Recognition of ribosomal protein uL22 by a designed minibinder

A phenylalanine projects from a strand of the target, large ribosomal subunit protein uL22, and the 93-residue starting binder gathers hydrophobic side chains around it. All structures and outcomes described here come from computation, and none from measurement.

Target sequence: MSKVLIVAKGMGLKSTPSKLNLVADLIRGKDVSVAMMYLKFCRKKSAGYISKVLKSAVANAQANYNIDLDNLYVKEVLVGKSFSLRRIHARARGKACRVYKHYGNVIIKLFERI

Starting binder: GEYEIVISASDLGVDLEDVDVELDGDPILDSIIYSLAEAIVDEILKEDEEPGIDVPIHVFYDRYYEDGVLVLRIIYIIYYKGVEIIVTVFIYQ

This is the structural model for those sequences.
Amino acid sequence: MSKVLIVAKGMGLKSTPSKLNLVADLIRGKDVSVAMMYLKFCRKKSAGYISKVLKSAVANAQANYNIDLDNLYVKEVLVGKSFSLRRIHARARGKACRVYKHYGNVIIKLFERI
Amino acid sequence: GEYEIVISASDLGVDLEDVDVELDGDPILDSIIYSLAEAIVDEILKEDEEPGIDVPIHVFYDRYYEDGVLVLRIIYIIYYKGVEIIVTVFIYQ
């Protein structure tokens, strides 16, 4: 039996991974309707970022799969960070020079309840 | 493509119990993330001789127990020449 997996990503968010993860913990494993309620009343800046990603995932589920919001739950929330590697004059044949940034990333995965 | 790599923590010379995935800028975690990222990118670019190529990388990580063994999972999403490459690294204690 295959479940429909809906994924939405928020990259380059102006919040740190730890701040994003504190808000992400509020919604992990929750029904989408409950998760939206928690994010609505959360006054943290990261709640706005995560709410936008969650709403994008719900819109995708409704548009692409015609799934009722009441039948969706938050399967997984991944929190991470972004950086770039650039090869410059590395003695070790192209060793990269990293560009460290203070941007966070979120991936929200929704499943349909059966 | 998607790729999976499995590594022991002892091969990296690290103790996963010292890694704090919830601390922004944890030096042990960052050392692991960047060292592996550099190795992965070096493999991707080994045929390219052009310096100055930027490789955007998004990384996700968590630490969990699998059958009583501590695991650090690192997922790299790498964009190179318009192609998305996903590399998942599992580091086992």
């Amino acid at each position: 039996m295959s479940k429909v997996l809906i994924v939405a990503k928020g990259m380059g968010l102006k919040s740190t991974p730890s701040k994003l993860n504190l808000v992400a913990d509020l919604i992990r494993g929750k029904d989408v309707s409950v998760a939206m309620m928690y994010l609505k009343f959360c006054r943290k800046k990261s709640a706005g970022y995560i709410s936008k990603v969650l709403k994008s995932a719900v819109a995708n589920a409704q548009a692409n799969y015609n799934i009722d919001l009441d039948n969706l739950y938050v399967k997984e929330v991944l929190v991470g960070k972004s950086f770039s590697l650039r090869r410059i004059h590395a003695r070790a044949r192209g060793k990269a020079c990293r560009v460290y940034k203070h941007y966070g990333n979120v991936i929200i995965k929704l499943f349909e309840r059966i | 493509g998607e790729y999976e790599i499995v590594i022991s923590a002892s091969d990296l010379g690290v103790d996963l119990e010292d890694v704090d995935v919830e601390l922004d800028g944890d030096p042990i975690l960052d050392s692991i993330i960047y060292s592996l990222a550099e190795a992965i990118v070096d493999e991707i670019l080994k045929e390219d001789e052009e310096p100055g190529i930027d490789v955007p990388i998004h990384v996700f990580y968590d630490r969990y127990y699998e059958d009583g063994v501590l695991v650090l999972r690192i997922i790299y999403i790498i964009y190179y020449k318009g192609v998305e490459i996903i590399v998942t690294v599992f580091i086992y204690q």

This residue, target Phe83, meets binder Ile33, Tyr34, Ala37, Ile57 and Val59. The binder's second strand pairs with the target backbone from Lys81 to Arg87. Each design modifies the best so far, called the reference, which is initially the starting binder.

Design 1. D54E lengthens binder Asp54, which forms a salt bridge with target Arg86. The substitution produces a predicted gain in binding and is carried forward. Glu54 gives up the bridge to lie against target Ser84 and hydrogen-bond to it, a contact that probably suits its longer reach.

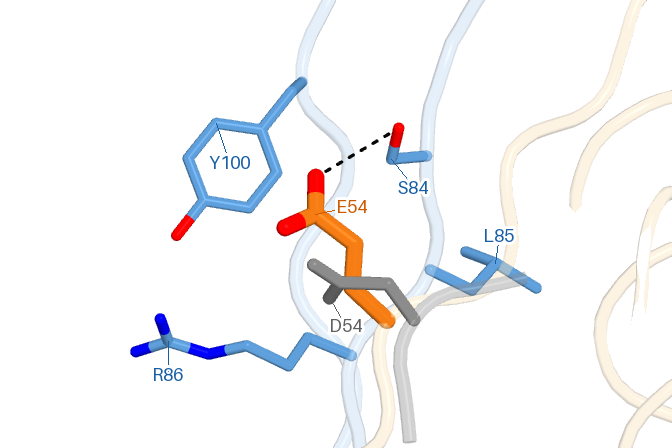
D54E, with the old side chain gray, the new one orange, and target Ser84, Leu85, Arg86 and Tyr100 blue. These views use one predicted model apiece and draw its polar contacts as dashes; the text goes by what most predictions agree on, which may be fewer bonds.

Design 2. P56H replaces binder Pro56, which only grazes target Phe83 and Ser84. The change is modelled as strongly affinity-reducing. No reliable bound arrangement emerges, so contacts cannot explain the loss, though proline may help shape the pairing strand.

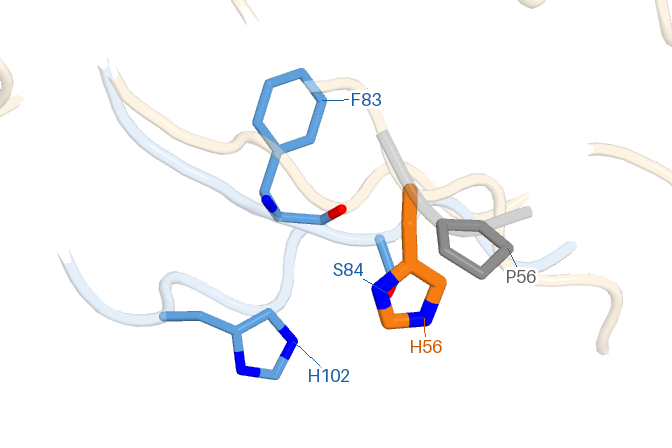
P56H overlaid on the reference pose, beside target Phe83, Ser84 and His102.

Design 3. I33R puts a charge in place of binder Ile33, which rests on target Phe83. The variant is expected to fall far short of the reference. Its position on the target is uncertain, but a charged group is plausibly costly to bury in this hydrophobic cluster.

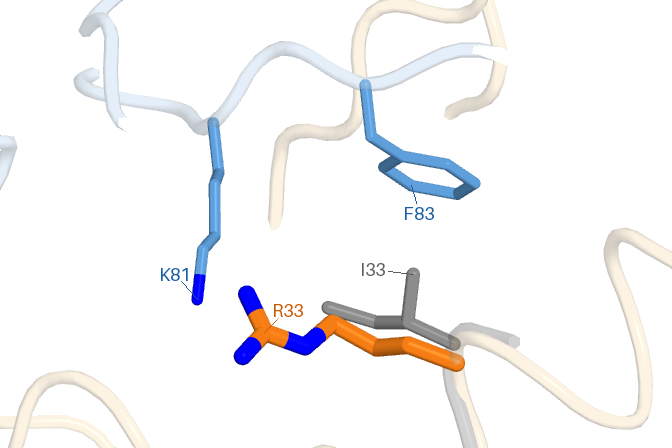
I33R beside target Lys81 and Phe83.

Design 4. D24S/E50F/P51I alters the binder's loops. Asp24 hydrogen-bonds to target Thr16 and Ser18, Glu50 makes a backbone hydrogen bond to target Arg87, and Pro51 brushes target Arg87 and Ile88. Together they produce a predicted loss in binding. Ser24 keeps Ser18 but loses Thr16, Phe50 scarcely reaches Arg87, and Ile51 lies against Arg87 and target His89. Lost hydrogen bonds may outweigh the added packing, although no substitution is isolated.

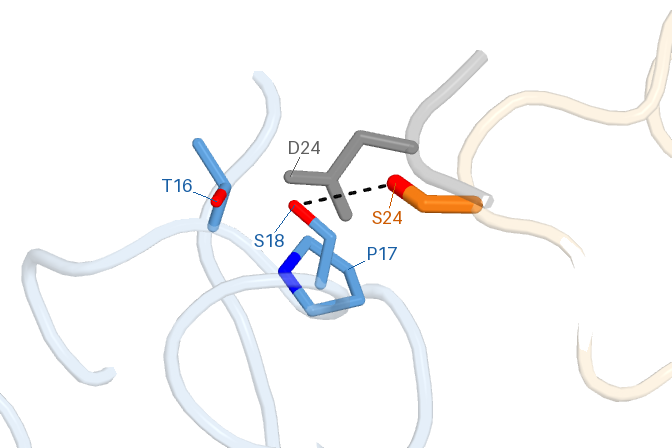
D24S beside target Thr16, Pro17 and Ser18.

Design 5. E22R/I53V/H58D changes binder Glu22, near the like-charged target Asp25; Ile53, backbone-paired with target Arg87; and His58, which touches target Met11 and hydrogen-bonds to target Ser82. The combination is computed to be strongly affinity-enhancing and becomes the reference. Arg22 meets target Asn21 and forms a salt bridge with Asp25, despite nearby target Arg28, while Val53 and Asp58 preserve the earlier contacts. Turning repulsion into attraction is a plausible contribution, but the credit belongs to the set.

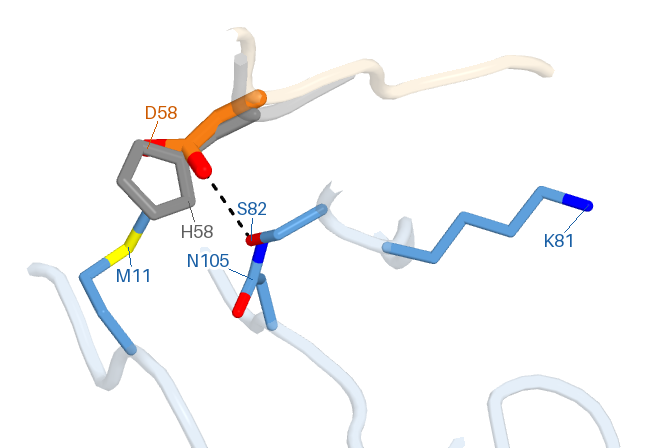
H58D beside target Met11, Lys81, Ser82 and Asn105.

Design 6. E38D shortens binder Glu38, a helix residue lying against target Leu85. The variant is expected to surpass the reference in binding, and replaces it. Asp38 now forms a salt bridge with target Lys95, probably a better partner for a carboxylate than leucine.

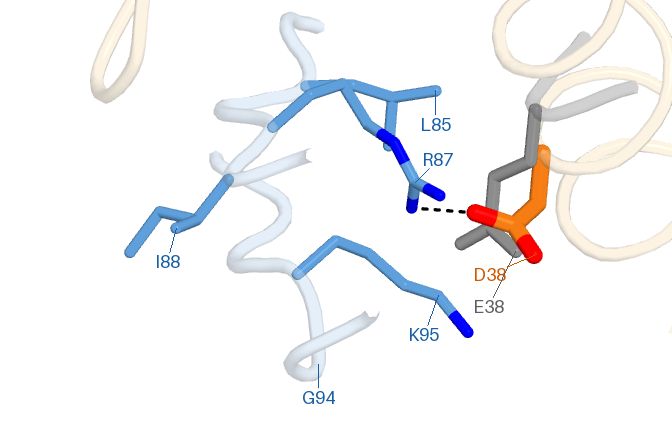
E38D beside target Leu85, Arg87 and Lys95.

Design 7. D24N neutralizes binder Asp24, which hydrogen-bonds to target Thr16 and the Ser18 backbone. It produces a large predicted loss in binding. Asn24 makes only glancing contact there, suggesting that these donors need a charged acceptor and that similar shape is insufficient.

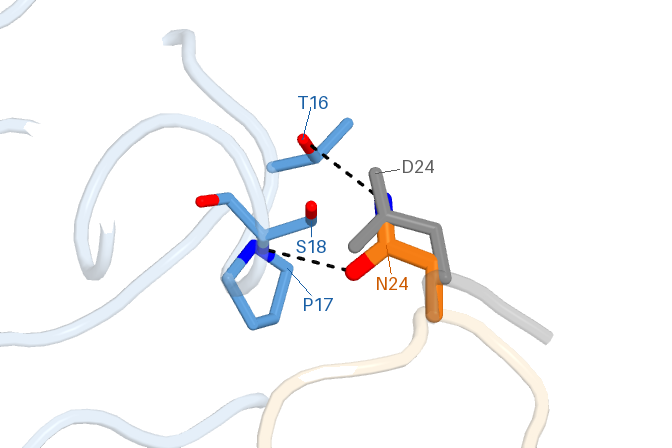
D24N beside target Thr16, Pro17 and Ser18.

Design 8. R22M/A37V/V53H replaces binder Arg22, bridged to target Asp25; Ala37, against target Phe83; and Val53, backbone-paired with target Arg87. The set is modelled as affinity-reducing. Val37 still touches Phe83, but Met22 retains only target Asn21, and His53 loses the backbone bond. Either missing polar interaction could contribute.

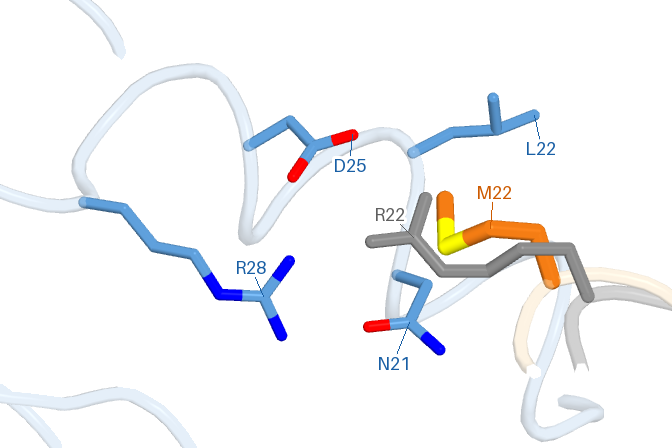
R22M beside target Asn21, Leu22, Asp25 and Arg28.

Design 9. R22K exchanges the cationic group of binder Arg22, which contacts target Asn21 and Asp25. The variant is expected to bind far less well than the reference. Lys22 keeps the same partners, so its contacts do not explain the result. Elsewhere, packing is lost between binder Tyr34 and target Cys97, and between binder Asp38 and target Lys95.

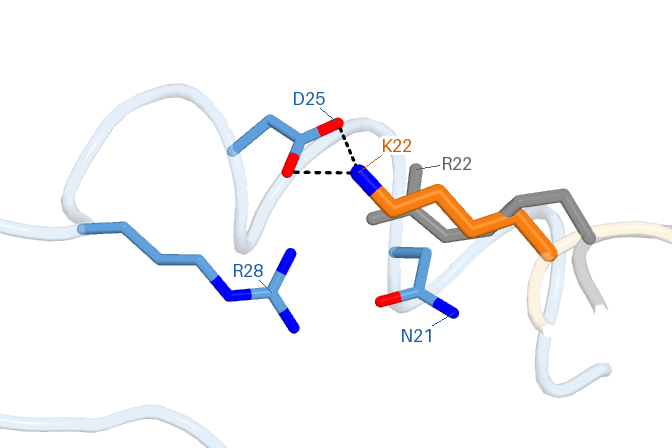
R22K beside target Asn21, Asp25 and Arg28.

Design 10. I57Q puts a polar residue in place of binder Ile57, which sits against target Phe83 and Leu85. It produces a predicted loss in binding. Gln57 keeps the backbone bond and packing with Phe83 but loses Leu85, probably because an amide covers this nonpolar surface poorly.

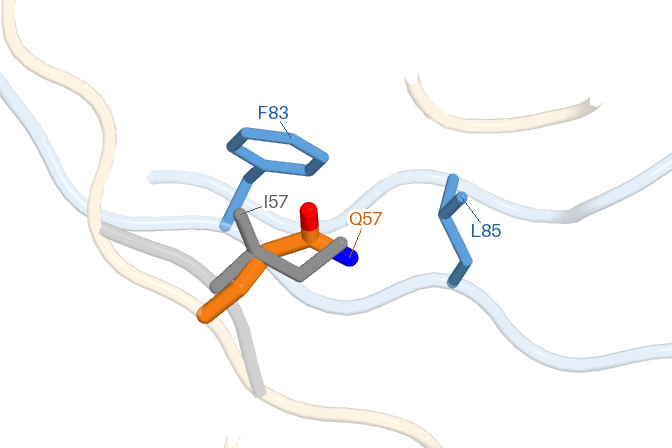
I57Q beside target Phe83 and Leu85.

Design 11. D58N removes the charge of binder Asp58, which touches target Met11 and hydrogen-bonds to target Ser82. The change is computed to be affinity-reducing. Asn58 keeps both partners and even adds a hydrogen bond to target Asn105. The local contacts do not explain the loss, but negative charge may suit this generally basic target.

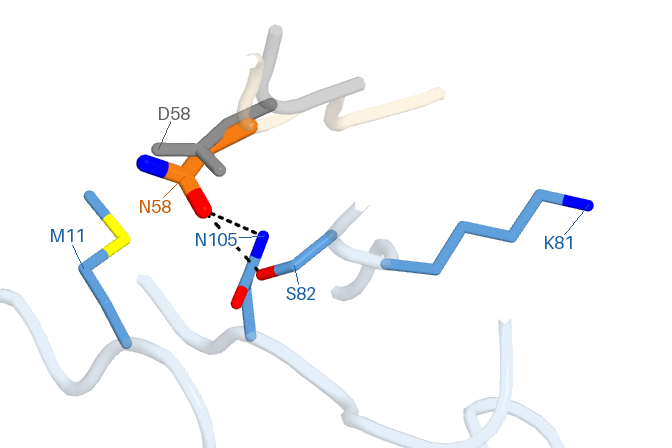
D58N beside target Met11, Lys81, Ser82 and Asn105.

Design 12. D42E/Y61L/R73L changes binder Asp42 and Arg73, salt-bridged to target Arg87 and Glu76 respectively, and binder Tyr61, which covers target Gly80 and Lys81. The variant is expected to fall well below the reference. Glu42 keeps its bridge, Leu61 trades its packing for a backbone bond with target Val79, and Leu73 has no lasting target contact. The lost bridge and aromatic packing are both possible causes.

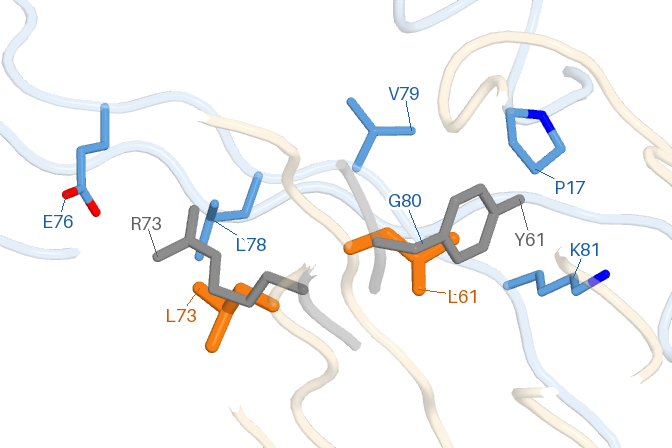
Y61L/R73L beside target Glu76, Leu78, Val79, Gly80 and Lys81.

Design 13. P56Y places an aromatic ring at binder Pro56, which lightly touches target Phe83 and Ser84. It produces a predicted loss in binding. Tyr56 does settle against Ser84, so this result and that of P56H suggest that proline's backbone constraint matters more than extra contact.

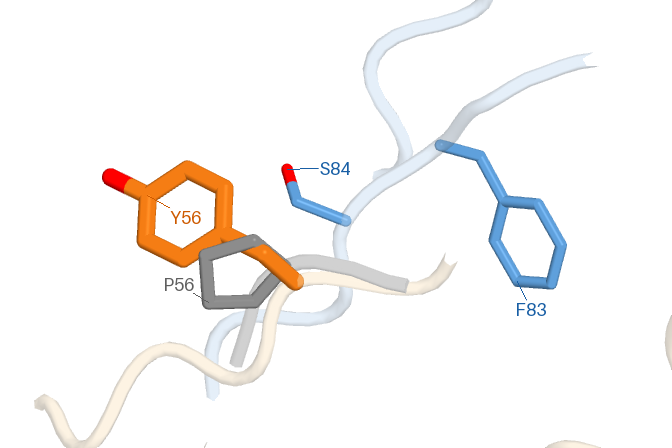
P56Y beside target Phe83 and Ser84.

Design 14. D24E/V59A/F60Y alters binder Asp24, bonded to target Thr16 and Ser18; Val59, against target Lys81 and Phe83; and Phe60, which covers target Leu78 to Gly80 and Asn105 to Ile107. The set is modelled as strongly affinity-reducing. Glu24 hydrogen-bonds to Ser18 but no longer to its backbone or to Thr16. Ala59 keeps only backbone pairing, and Tyr60 loses target Val106. The fit seems to suffer at each site, in unknown proportions.

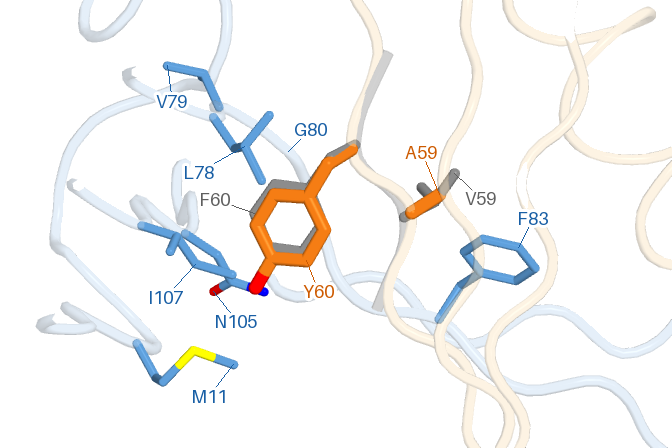
V59A/F60Y beside target Leu78, Val79, Gly80, Phe83, Asn105 and Ile107.

Design 15. D58Q puts a longer, neutral side chain at binder Asp58, the partner of target Met11 and Ser82. The variant is expected to fall short of the reference. Gln58 keeps Met11 but loses the Ser82 hydrogen bond. Since asparagine keeps that bond and also fares worse, lost charge is the likelier common cause.

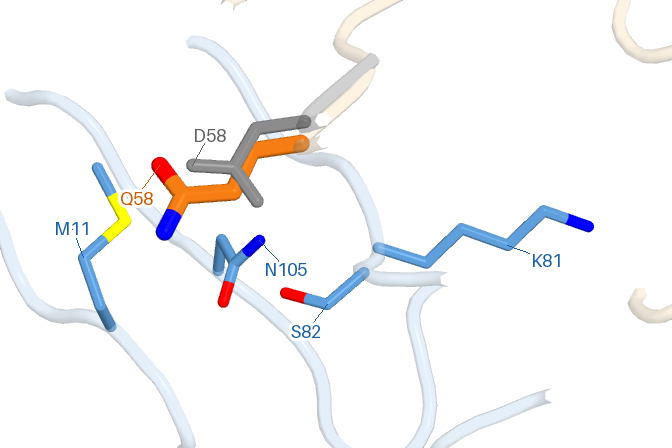
D58Q beside target Met11, Lys81, Ser82 and Asn105.

Design 16. D24N/D30W/D38E replaces binder Asp24, bonded to target Thr16 and Ser18, and binder Asp30 and Asp38, bridged to target Lys81 and Lys95 respectively. The substitutions produce a large predicted loss in binding. Asn24 loses its hydrogen bonds, and both bridges disappear as Trp30 lies on target Lys81 and Phe83 and Glu38 returns to target Leu85. D24N alone is very damaging and could account for much of this.

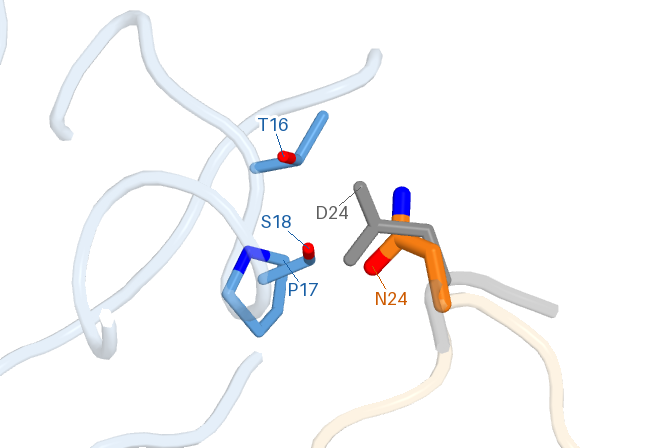
D24N with target Thr16, Pro17 and Ser18.

Design 17. D30E lengthens binder Asp30, the salt-bridge partner of target Lys81. The change is computed to be about affinity-neutral, and the reference stands. Glu30 keeps the bridge, presumably because the flexible lysine accommodates either length.

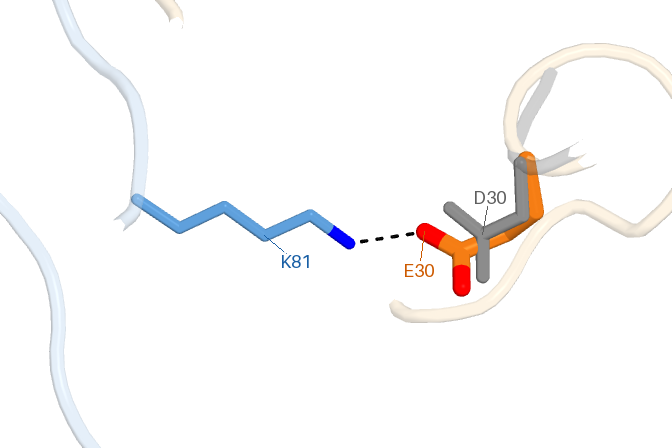
D30E beside target Lys81.

The best binder overall is design 6, which carries E22R/E38D/I53V/D54E/H58D. Its interface is modelled with confidence, and it is predicted to bind far better than the starting binder.

Final binder: GEYEIVISASDLGVDLEDVDVRLDGDPILDSIIYSLADAIVDEILKEDEEPGVEVPIDVFYDRYYEDGVLVLRIIYIIYYKGVEIIVTVFIYQ

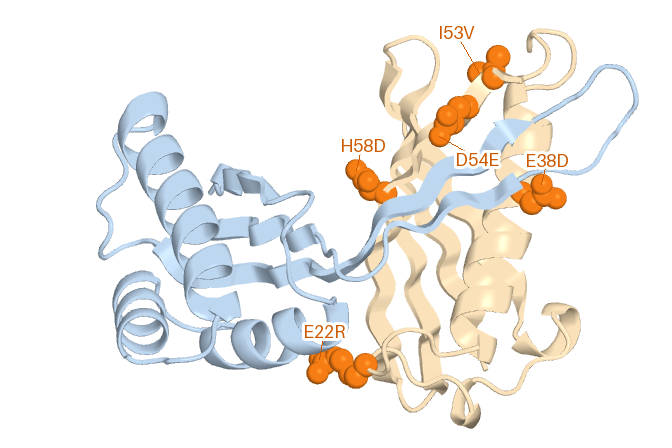
The final complex, with the target pale blue, the binder pale orange, and side chains that differ from the start as orange spheres.

The predictions favor a binder strand paired with target Lys81 to Arg87, with proline retained at binder position 56. Nonpolar side chains, notably binder Ile33 and Ile57, cover target Phe83, while binder Phe60 covers the neighboring patch around target Leu78. Charged or polar replacements for those isoleucines are disfavored.

Around this core, the predictions favor particular charged side chains on the binder: aspartate at 24 for target Thr16 and Ser18, aspartate at 38 for target Lys95, glutamate at 54 for target Ser84, aspartate at 58 for target Ser82, and arginine at 22 for target Asp25. Either acid serves at binder position 30. Support for binder Val59, Phe60, Tyr61 and Arg73 rests on their contacts and on combined substitutions. Even conservative exchanges can cost predicted affinity, so amides at binder positions 24 and 58 and lysine at 22 are best avoided.